Variants of a minibinder against an AMMECR1 domain-containing protein

The target is an AMMECR1 domain-containing protein from the Parcubacteria group. Its binding site spans helices, strands and loops, and mixes nonpolar side chains with acidic and basic ones. All structures and outcomes here are computed rather than measured, so experiments could show different effects on binding.

Target sequence: MFFVVEKEFVLKLARQSIANYFENKNLLEIEDEQIPDLLRQTLSCFVTLTKKGQLRGCIGHLEATQALYLDIIENAVGAAFRDPRFNPLVESEFLEIKIEISILTPVTPLVFKDAEDLLNKLRPNIDGVIFRRGRKGATYLPQVWEELADKKEFLSSLCLKAGLAKDDWEKSGLEVSVYQVEVIK

Starting minibinder, 71 residues: MTYNEVFEALKREFAVTDEEAEKARGMKLSEQRKMLLEIYDERKAEGKVEKSKEELNEFILAHLPGYPGYQ

This is the structural model for those sequences.
């Protein structure tokens, strides 16, 4: 849980990272003593940019391998300039951009008995879901529930994204993990 | 498959125009899906699409939900 002060710091950090990139074409460097302790923890995030209510970029990491503040800096630049779905952000757009940061909780294996139990345990709009079967795997972030609100359709779509049969979630042996996000906007 | 490849396939196989693909790229999945399925109905009626609506829906579900967003 982030307090108001850290929330303001996170949003400002992301915006500064983008502004710095316009000027210097590098990642923002920030003085060590300025960084709140919570942001020094090894956590991952997604940075989402919208413009006039529409997606403009969204880059992040599912696996936490660096301090959160570094991941915010990196993913803010990624969302603005390196999302292959969009042209790099131009300076004239900068004031129109709204920033949202999704900070991920650690991934936790979900224990379930069968397909019915899996359906009952998954929480729409709360759980991010990871499927894995052997070397195949995929994930959906919690916000995908807004677009695929039916649990069976959500799970079938995730199977297809993972390169599995659309009904694979009904079969034994599928490894399922979940996580949640805290959204700062 | 990259997003560019996905949208090129939509144009090639489902008669989606350049303008429609560009508009769809910025949408949430529910809006993308609604738009693409409506386009499908129009283009199928015009005889411009050989693939089925189910094939389009499965293609959408396999490739459009979620964001790559990785470094």
């Amino acid at each position: 849980m982030f307090f108001v002060v850290e929330k303001e710091f996170v949003l400002k950090l992301a915006r500064q990272s983008i502004a710095n990139y316009f000027e210097n074409k590098n990642l923002l460097e920030i003085e060590d003593e300025q960084i709140p302790d919570l942001l020094r923890q090894t956590l991952s995030c997604f940075v989402t940019l919208t413009k006039k209510g529409q997606l403009r970029g969204c880059i992040g990491h599912l696996e936490a391998t660096q301090a959160l503040y570094l991941d915010i800096i990196e993913n803010a630049v990624g969302a603005a300039f390196r999302d292959p779905r969009f042209n790099p952000l131009v300076e004239s757009e900068f004031l129109e951009i709204k920033i949202e940061i999704s900070i991920l909780t650690p991934v936790t294996p979900l224990v379930f008995k069968d397909a019915e139990d899996l359906l009952n345990k998954l929480r729409p709009n709360i759980d991010g879901v990871i499927f894995r079967r052997g070397r195949k795997g995929a994930t959906y972030l919690p916000q995908v529930w807004e677009e695929l609100a039916d649990k069976k359709e959500f799970l079938s779509s995730l199977c297809l994204k993972a390169g599995l049969a659309k009904d694979d979630w009904e079969k034994s042996g599928l490894e399922v993990s979940v996580y949640q996000v805290e959204v700062i906007k | 498959m990259t997003y560019n490849e996905v949208f090129e396939a939509l144009k090639r196989e489902f008669a989606v125009t350049d303008e429609e693909a560009e508009k769809a790229r910025g949408m949430k999945l529910s809006e993308q899906r609604k738009m693409l399925l409506e386009i499908y109905d129009e283009r199928k009626a015009e005889g411009k699409v050989e693939k089925s609506k189910e094939e389009l829906n499965e293609f959408i579900l396999a490739h459009l939900p979620g964001y790559p967003g990785y470094q």

The binder meets the target mainly through its third and fourth helices and its C-terminal loop. Each trial makes one swap in the working design, meaning the best design so far, and is compared with it.

1. With Ala62 to Tyr present, the binder's hold on the target is predicted to loosen. Ala62, in the fourth helix, rests against target Leu160. The variant cannot be placed reliably on the target, but a plausible inference is that an aromatic ring does not fit where a methyl group sits.

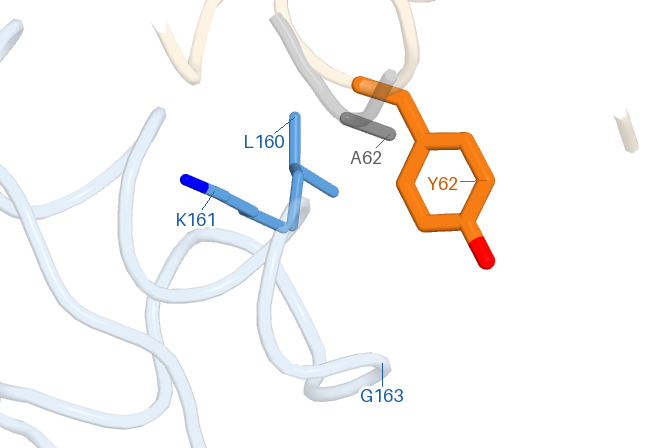
Ala62 to Tyr, with the old side chain in gray, the new one in orange, and target Leu160, Lys161 and Gly163 in blue. In every panel, a dashed line is a polar contact in that particular model; a bond that most other predictions lack is treated as absent in the text.

2. For the Leu61 to Phe variant, computed affinity declines. Leu61, also in the fourth helix, lies against target Ser157 and forms backbone hydrogen bonds to target Tyr140 and Ser157. The variant's binding geometry is uncertain. Phenylalanine is still nonpolar, but its different shape may unseat that backbone.

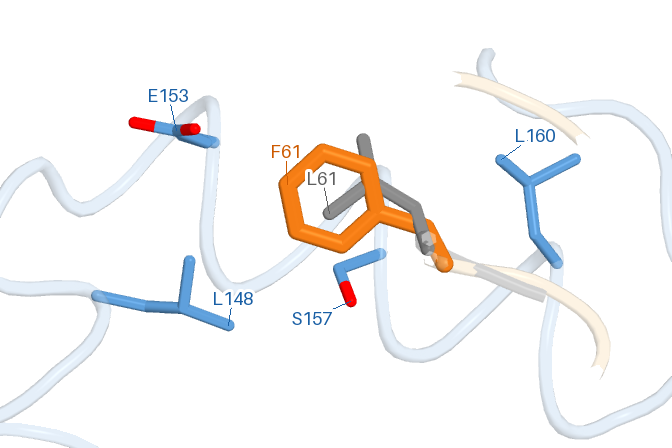
Leu61 to Phe, near target Leu148, Glu153, Ser157 and Leu160.

3. Carrying Lys28 to Glu, the binder is expected to bind worse than the working design. Lys28, in the loop before the third helix, leans on target Glu147. No dependable complex emerges for the variant, though repulsion between two neighbouring carboxylates is a reasonable explanation.

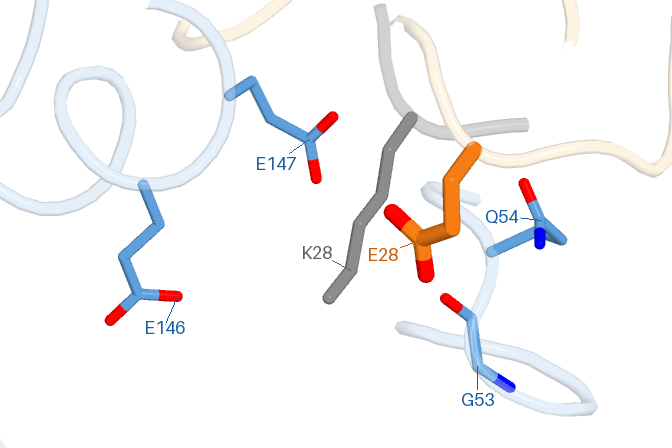
Lys28 to Glu, near target Gln54, Glu146 and Glu147.

4. For binding to the target, Leu61 to Glu is predicted to be harmful. Whether the hydrogen bonds to target Tyr140 and Ser157 survive is unknown, since the variant's placement is unresolved. A carboxylate is costly to remove from water and probably substitutes poorly for leucine's hydrocarbon surface.

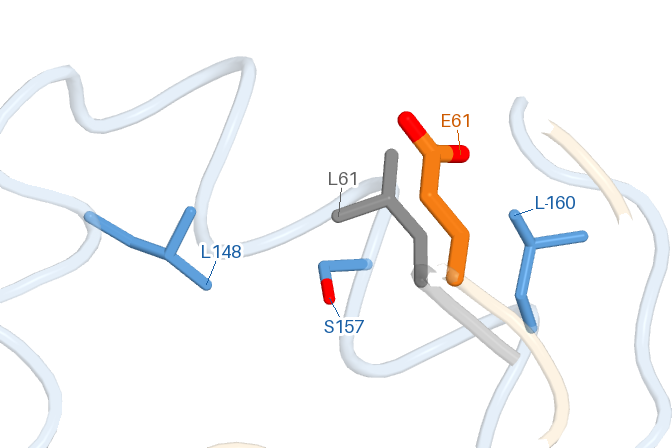
Leu61 to Glu, near target Leu148, Ser157 and Leu160.

5. If Gly66 to Asp is introduced, the prediction is impaired binding. Gly66, in the C-terminal loop, only grazes target Tyr140, Val144 and Lys161, and the aspartate's contacts cannot be assigned. Glycine permits tight approaches and unusual backbone angles, either of which this loop may need.

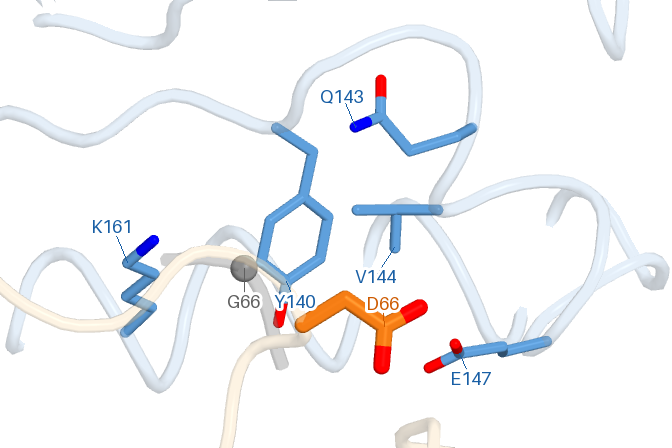
Gly66 to Asp, with the variant laid onto the earlier design's pose, near target Tyr140, Val144, Glu147 and Lys161.

6. With Leu61 to Arg, modelled binding suffers. Leucine's seat against target Ser157 gives way to an ill-defined arrangement. Since aromatic, acidic and basic replacements all fare worse, the position seems to depend on both the size and the nonpolar character of leucine.

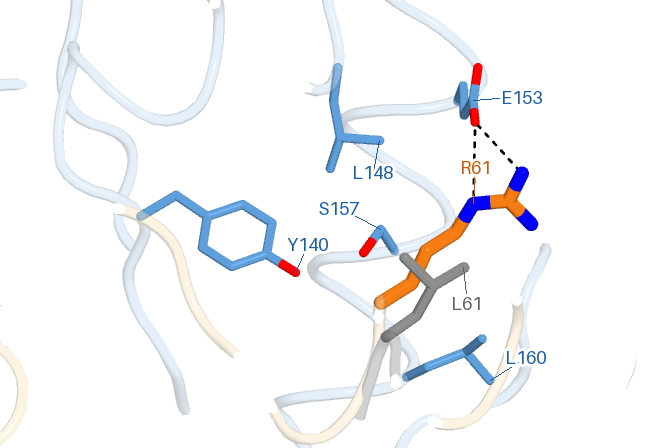
Leu61 to Arg, near target Tyr140, Leu148, Glu153, Ser157 and Leu160.

7. Provided Pro65 to Trp is present, the binder's hold is expected to weaken. Pro65, in the C-terminal loop, nestles against target Tyr140 and Leu148. The variant has no trustworthy placement, but the swap presumably costs both a compact fit and proline's restraint on the backbone.

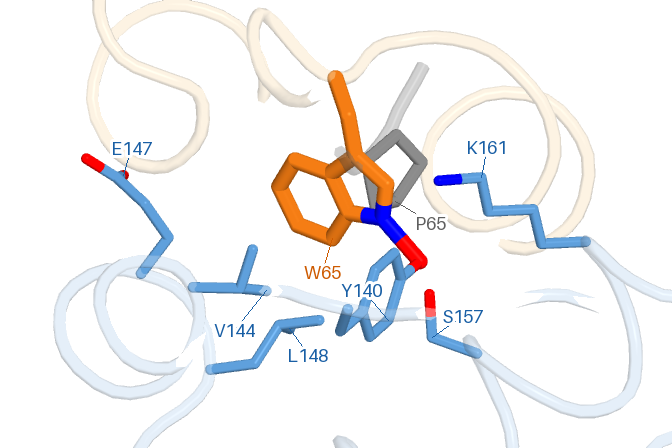
Pro65 to Trp, near target Tyr140, Val144, Glu147 and Leu148.

8. For the Gly26 to Ile variant, predicted affinity falls. Gly26, in the second helix, makes only glancing contact with target Gln54, Leu55 and Phe86. A branched side chain might crowd this edge of the site or strain the binder's backbone, but the complex is too uncertain to tell.

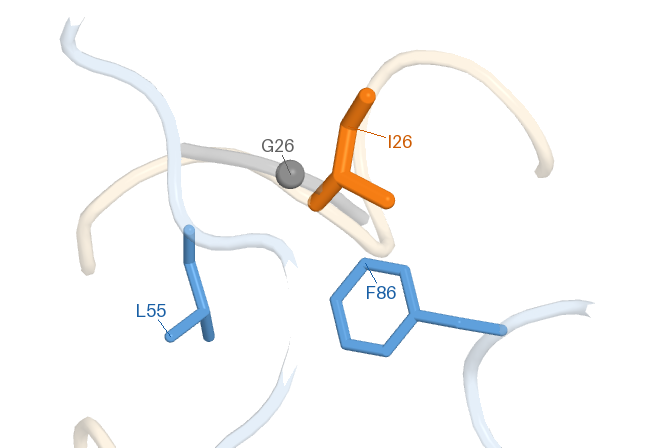
Gly26 to Ile, near target Leu55 and Phe86.

9. Carrying Pro65 to Met, the binder is modelled as binding less well than the working design. Proline's contacts with target Tyr140 and Leu148 have no reliable counterpart in the variant. Methionine is nonpolar but long and flexible, which suggests that hydrophobicity alone is insufficient here.

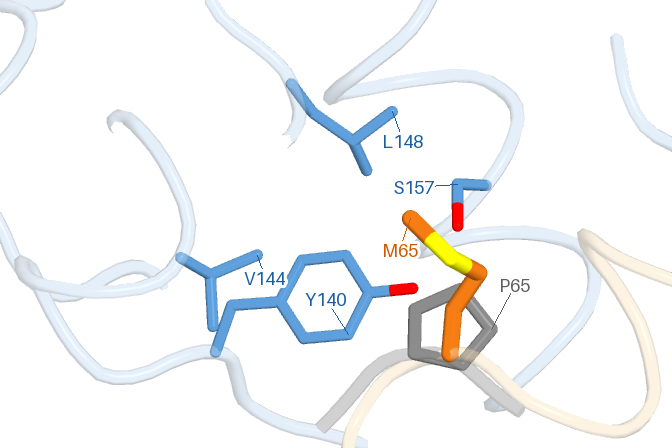
Pro65 to Met, near target Tyr140, Val144, Leu148 and Ser157.

10. For computed binding, Ala62 to Pro is detrimental. The fate of alanine's contact with target Leu160 is unclear, as the variant finds no well-defined position. Proline lacks an amide hydrogen and may distort the helix beside binder Leu61. The starting sequence is still the working design.

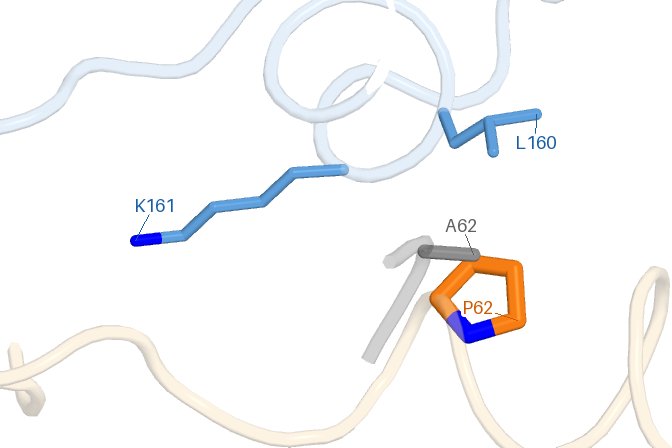
Ala62 to Pro, near target Leu160 and Lys161.

11. If Tyr67 to Met is introduced, the prediction is a large improvement in binding. Tyr67, in the C-terminal loop, lies against target Leu55 and Cys58, whereas Met67 keeps no persistent target contact. Meanwhile, binder Gly66 gains a backbone hydrogen bond to target Glu147. Removing the bulky ring may let the loop settle more favorably. Met67 is carried forward.

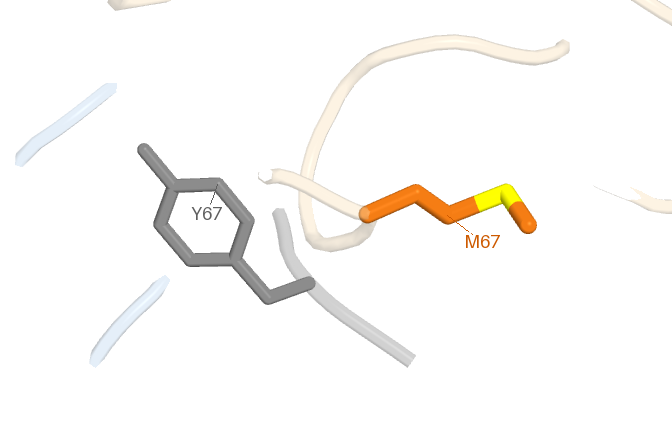
Tyr67 to Met, with the old binder laid onto the new pose and no target residue close enough to be drawn.

12. With Leu29 to Phe, modelled binding improves. In the working design this third-helix residue touches target Glu147 and Leu148, and phenylalanine keeps the same partners. The contacts alone therefore do not explain the gain, although a broad ring may cover their nonpolar atoms more fully. Phe29 joins the working design.

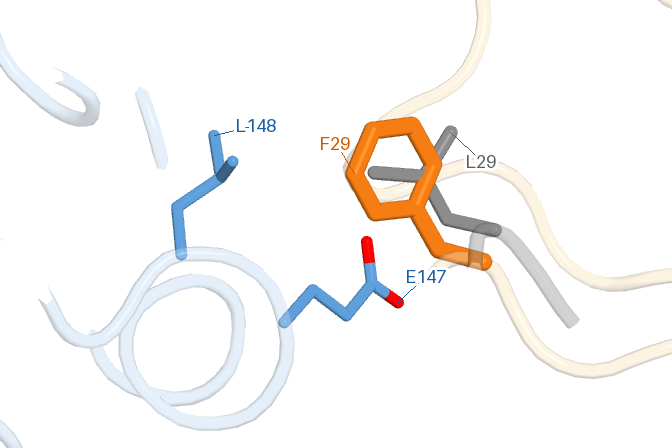
Leu29 to Phe, near target Glu147 and Leu148.

13. With Gly66 to Tyr present, the binder's hold is predicted to loosen greatly. Glycine's backbone hydrogen bond to target Glu147 is replaced by tyrosine contacts with target Thr48, Leu55 and Gln143, including a hydrogen bond to the last. The binder shifts: its Phe29 gains a backbone hydrogen bond to target Glu147, and its Met67 and Pro68 meet target Lys161 and Cys58, respectively. However, binder Leu61 loses its backbone hydrogen bond to target Tyr140. The new contacts apparently fail to repay the loss of the fit that glycine allows, and Gly66 stays.

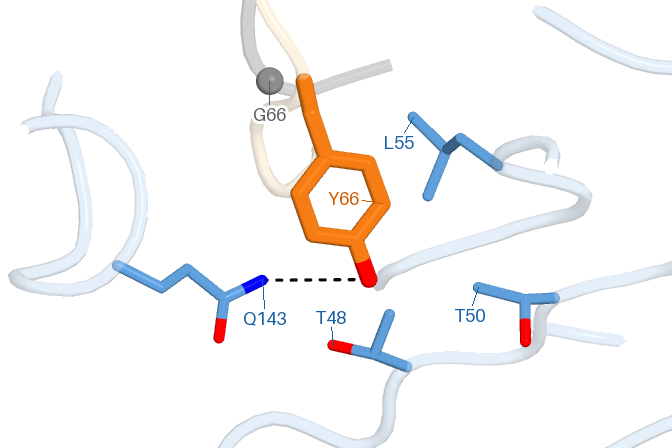
Gly66 to Tyr, with the old binder laid onto the new pose, near target Thr48, Thr50, Leu55 and Gln143.

14. For the Pro68 to Gln variant, computed affinity improves. Pro68, in the C-terminal loop, rests on target Leu55 and Arg85, while Gln68 instead makes a backbone hydrogen bond to that arginine. The benefit may come from freeing the backbone from proline's ring, more than from the glutamine side chain itself. Gln68 is carried forward.

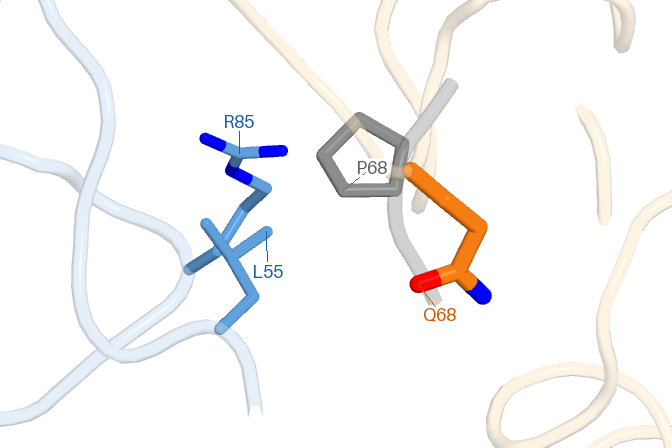
Pro68 to Gln, near target Leu55 and Arg85.

15. Carrying Pro65 to Gly, the binder is expected to bind far worse than the working design. Where proline fits against target Tyr140 and Leu148, glycine merely brushes target Tyr140 and Lys161. The binder moves, and its Ser30 gains packing and a backbone hydrogen bond with target Glu147. Backbone hydrogen bonds are lost from binder Leu61 to target Tyr140 and Ser157, and from binder Gly66 to target Glu147. Proline's compact, rigid ring probably holds these neighbours in register, and it is retained.

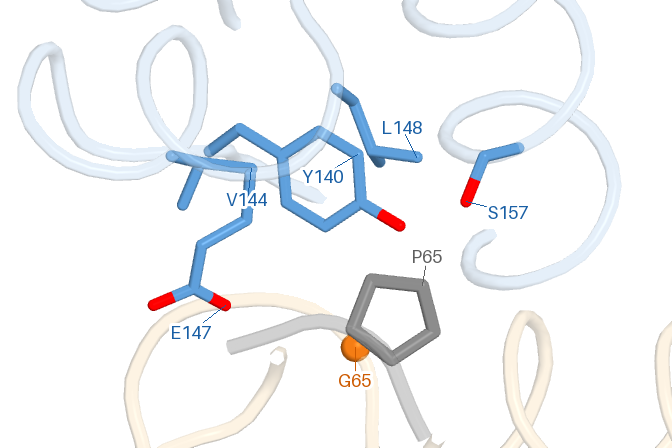
Pro65 to Gly, near target Tyr140, Val144, Glu147, Leu148 and Ser157.

16. For binding to the target, Phe29 to Asn is predicted to be very harmful. Asparagine keeps the contact with target Glu147 but loses target Leu148. The binder shifts, its Gln68 loses the hydrogen bond to target Arg85, and its Tyr70 and Gln71 leave target Leu141 and Ile59, respectively. A small polar side chain seems unable to anchor this patch, so Phe29 stays.

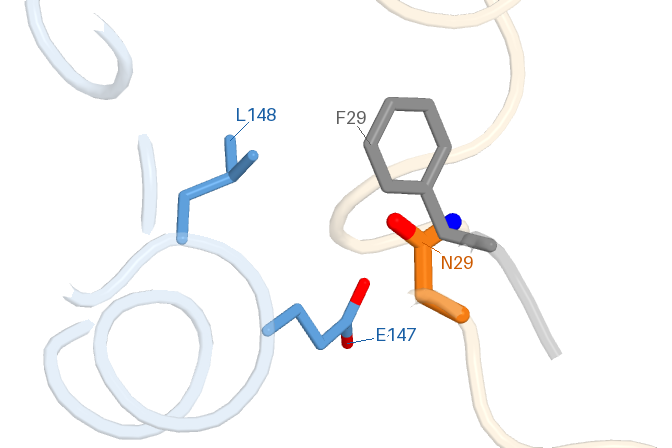
Phe29 to Asn, near target Glu147 and Leu148.

The best design overall combines Tyr67 to Met, Leu29 to Phe and Pro68 to Gln. It is predicted to bind far better than the start, and its interface is modelled with confidence.

Final sequence: MTYNEVFEALKREFAVTDEEAEKARGMKFSEQRKMLLEIYDERKAEGKVEKSKEELNEFILAHLPGMQGYQ

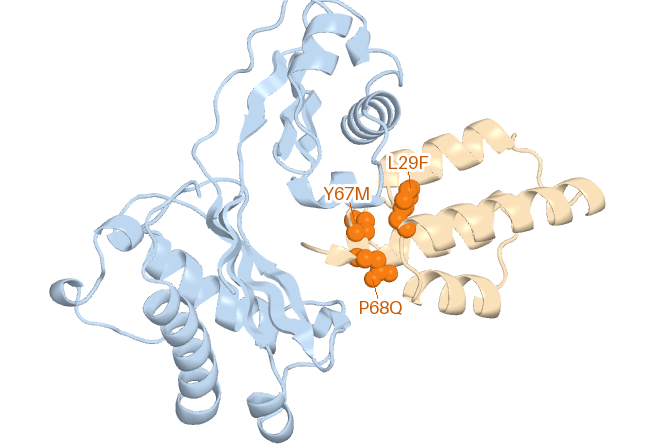
The whole final complex, with the target in pale blue, the binder in pale orange, and side chains that differ from the start as orange spheres.

The predictions favor a binder that pairs well-fitted nonpolar side chains with backbone hydrogen bonds. In the fourth helix, they favor leucine at position 61, whose backbone bonds to target Tyr140 and Ser157, and a small, helix-compatible alanine at 62 against target Leu160. They also favor rigid proline at binder position 65 against target Tyr140 and Leu148, glycine at 66 bonding to target Glu147, and a large nonpolar ring at 29 over target Glu147 and Leu148.

Farther along the binder's loop, methionine at 67 and glutamine at 68 are preferred to tyrosine and proline, and both form backbone hydrogen bonds to target Arg85 in the final complex. Binder Tyr70 contacts target Phe46 and Leu141, and binder Gln71 contacts target Cys58 and Ile59. Salt bridges join binder Arg33 to target Glu153, and binder Glu54 and Glu58 to target Lys166. No trial tests these last five binder positions.

The predictions disfavor an acid at binder position 28, added bulk at 26, 62 or 66, proline at 62, a charged or aromatic residue at 61, a small polar residue at 29, and every tested replacement of Pro65. New contacts appear to be a poor trade when they displace the backbone hydrogen bonds of binder Leu61.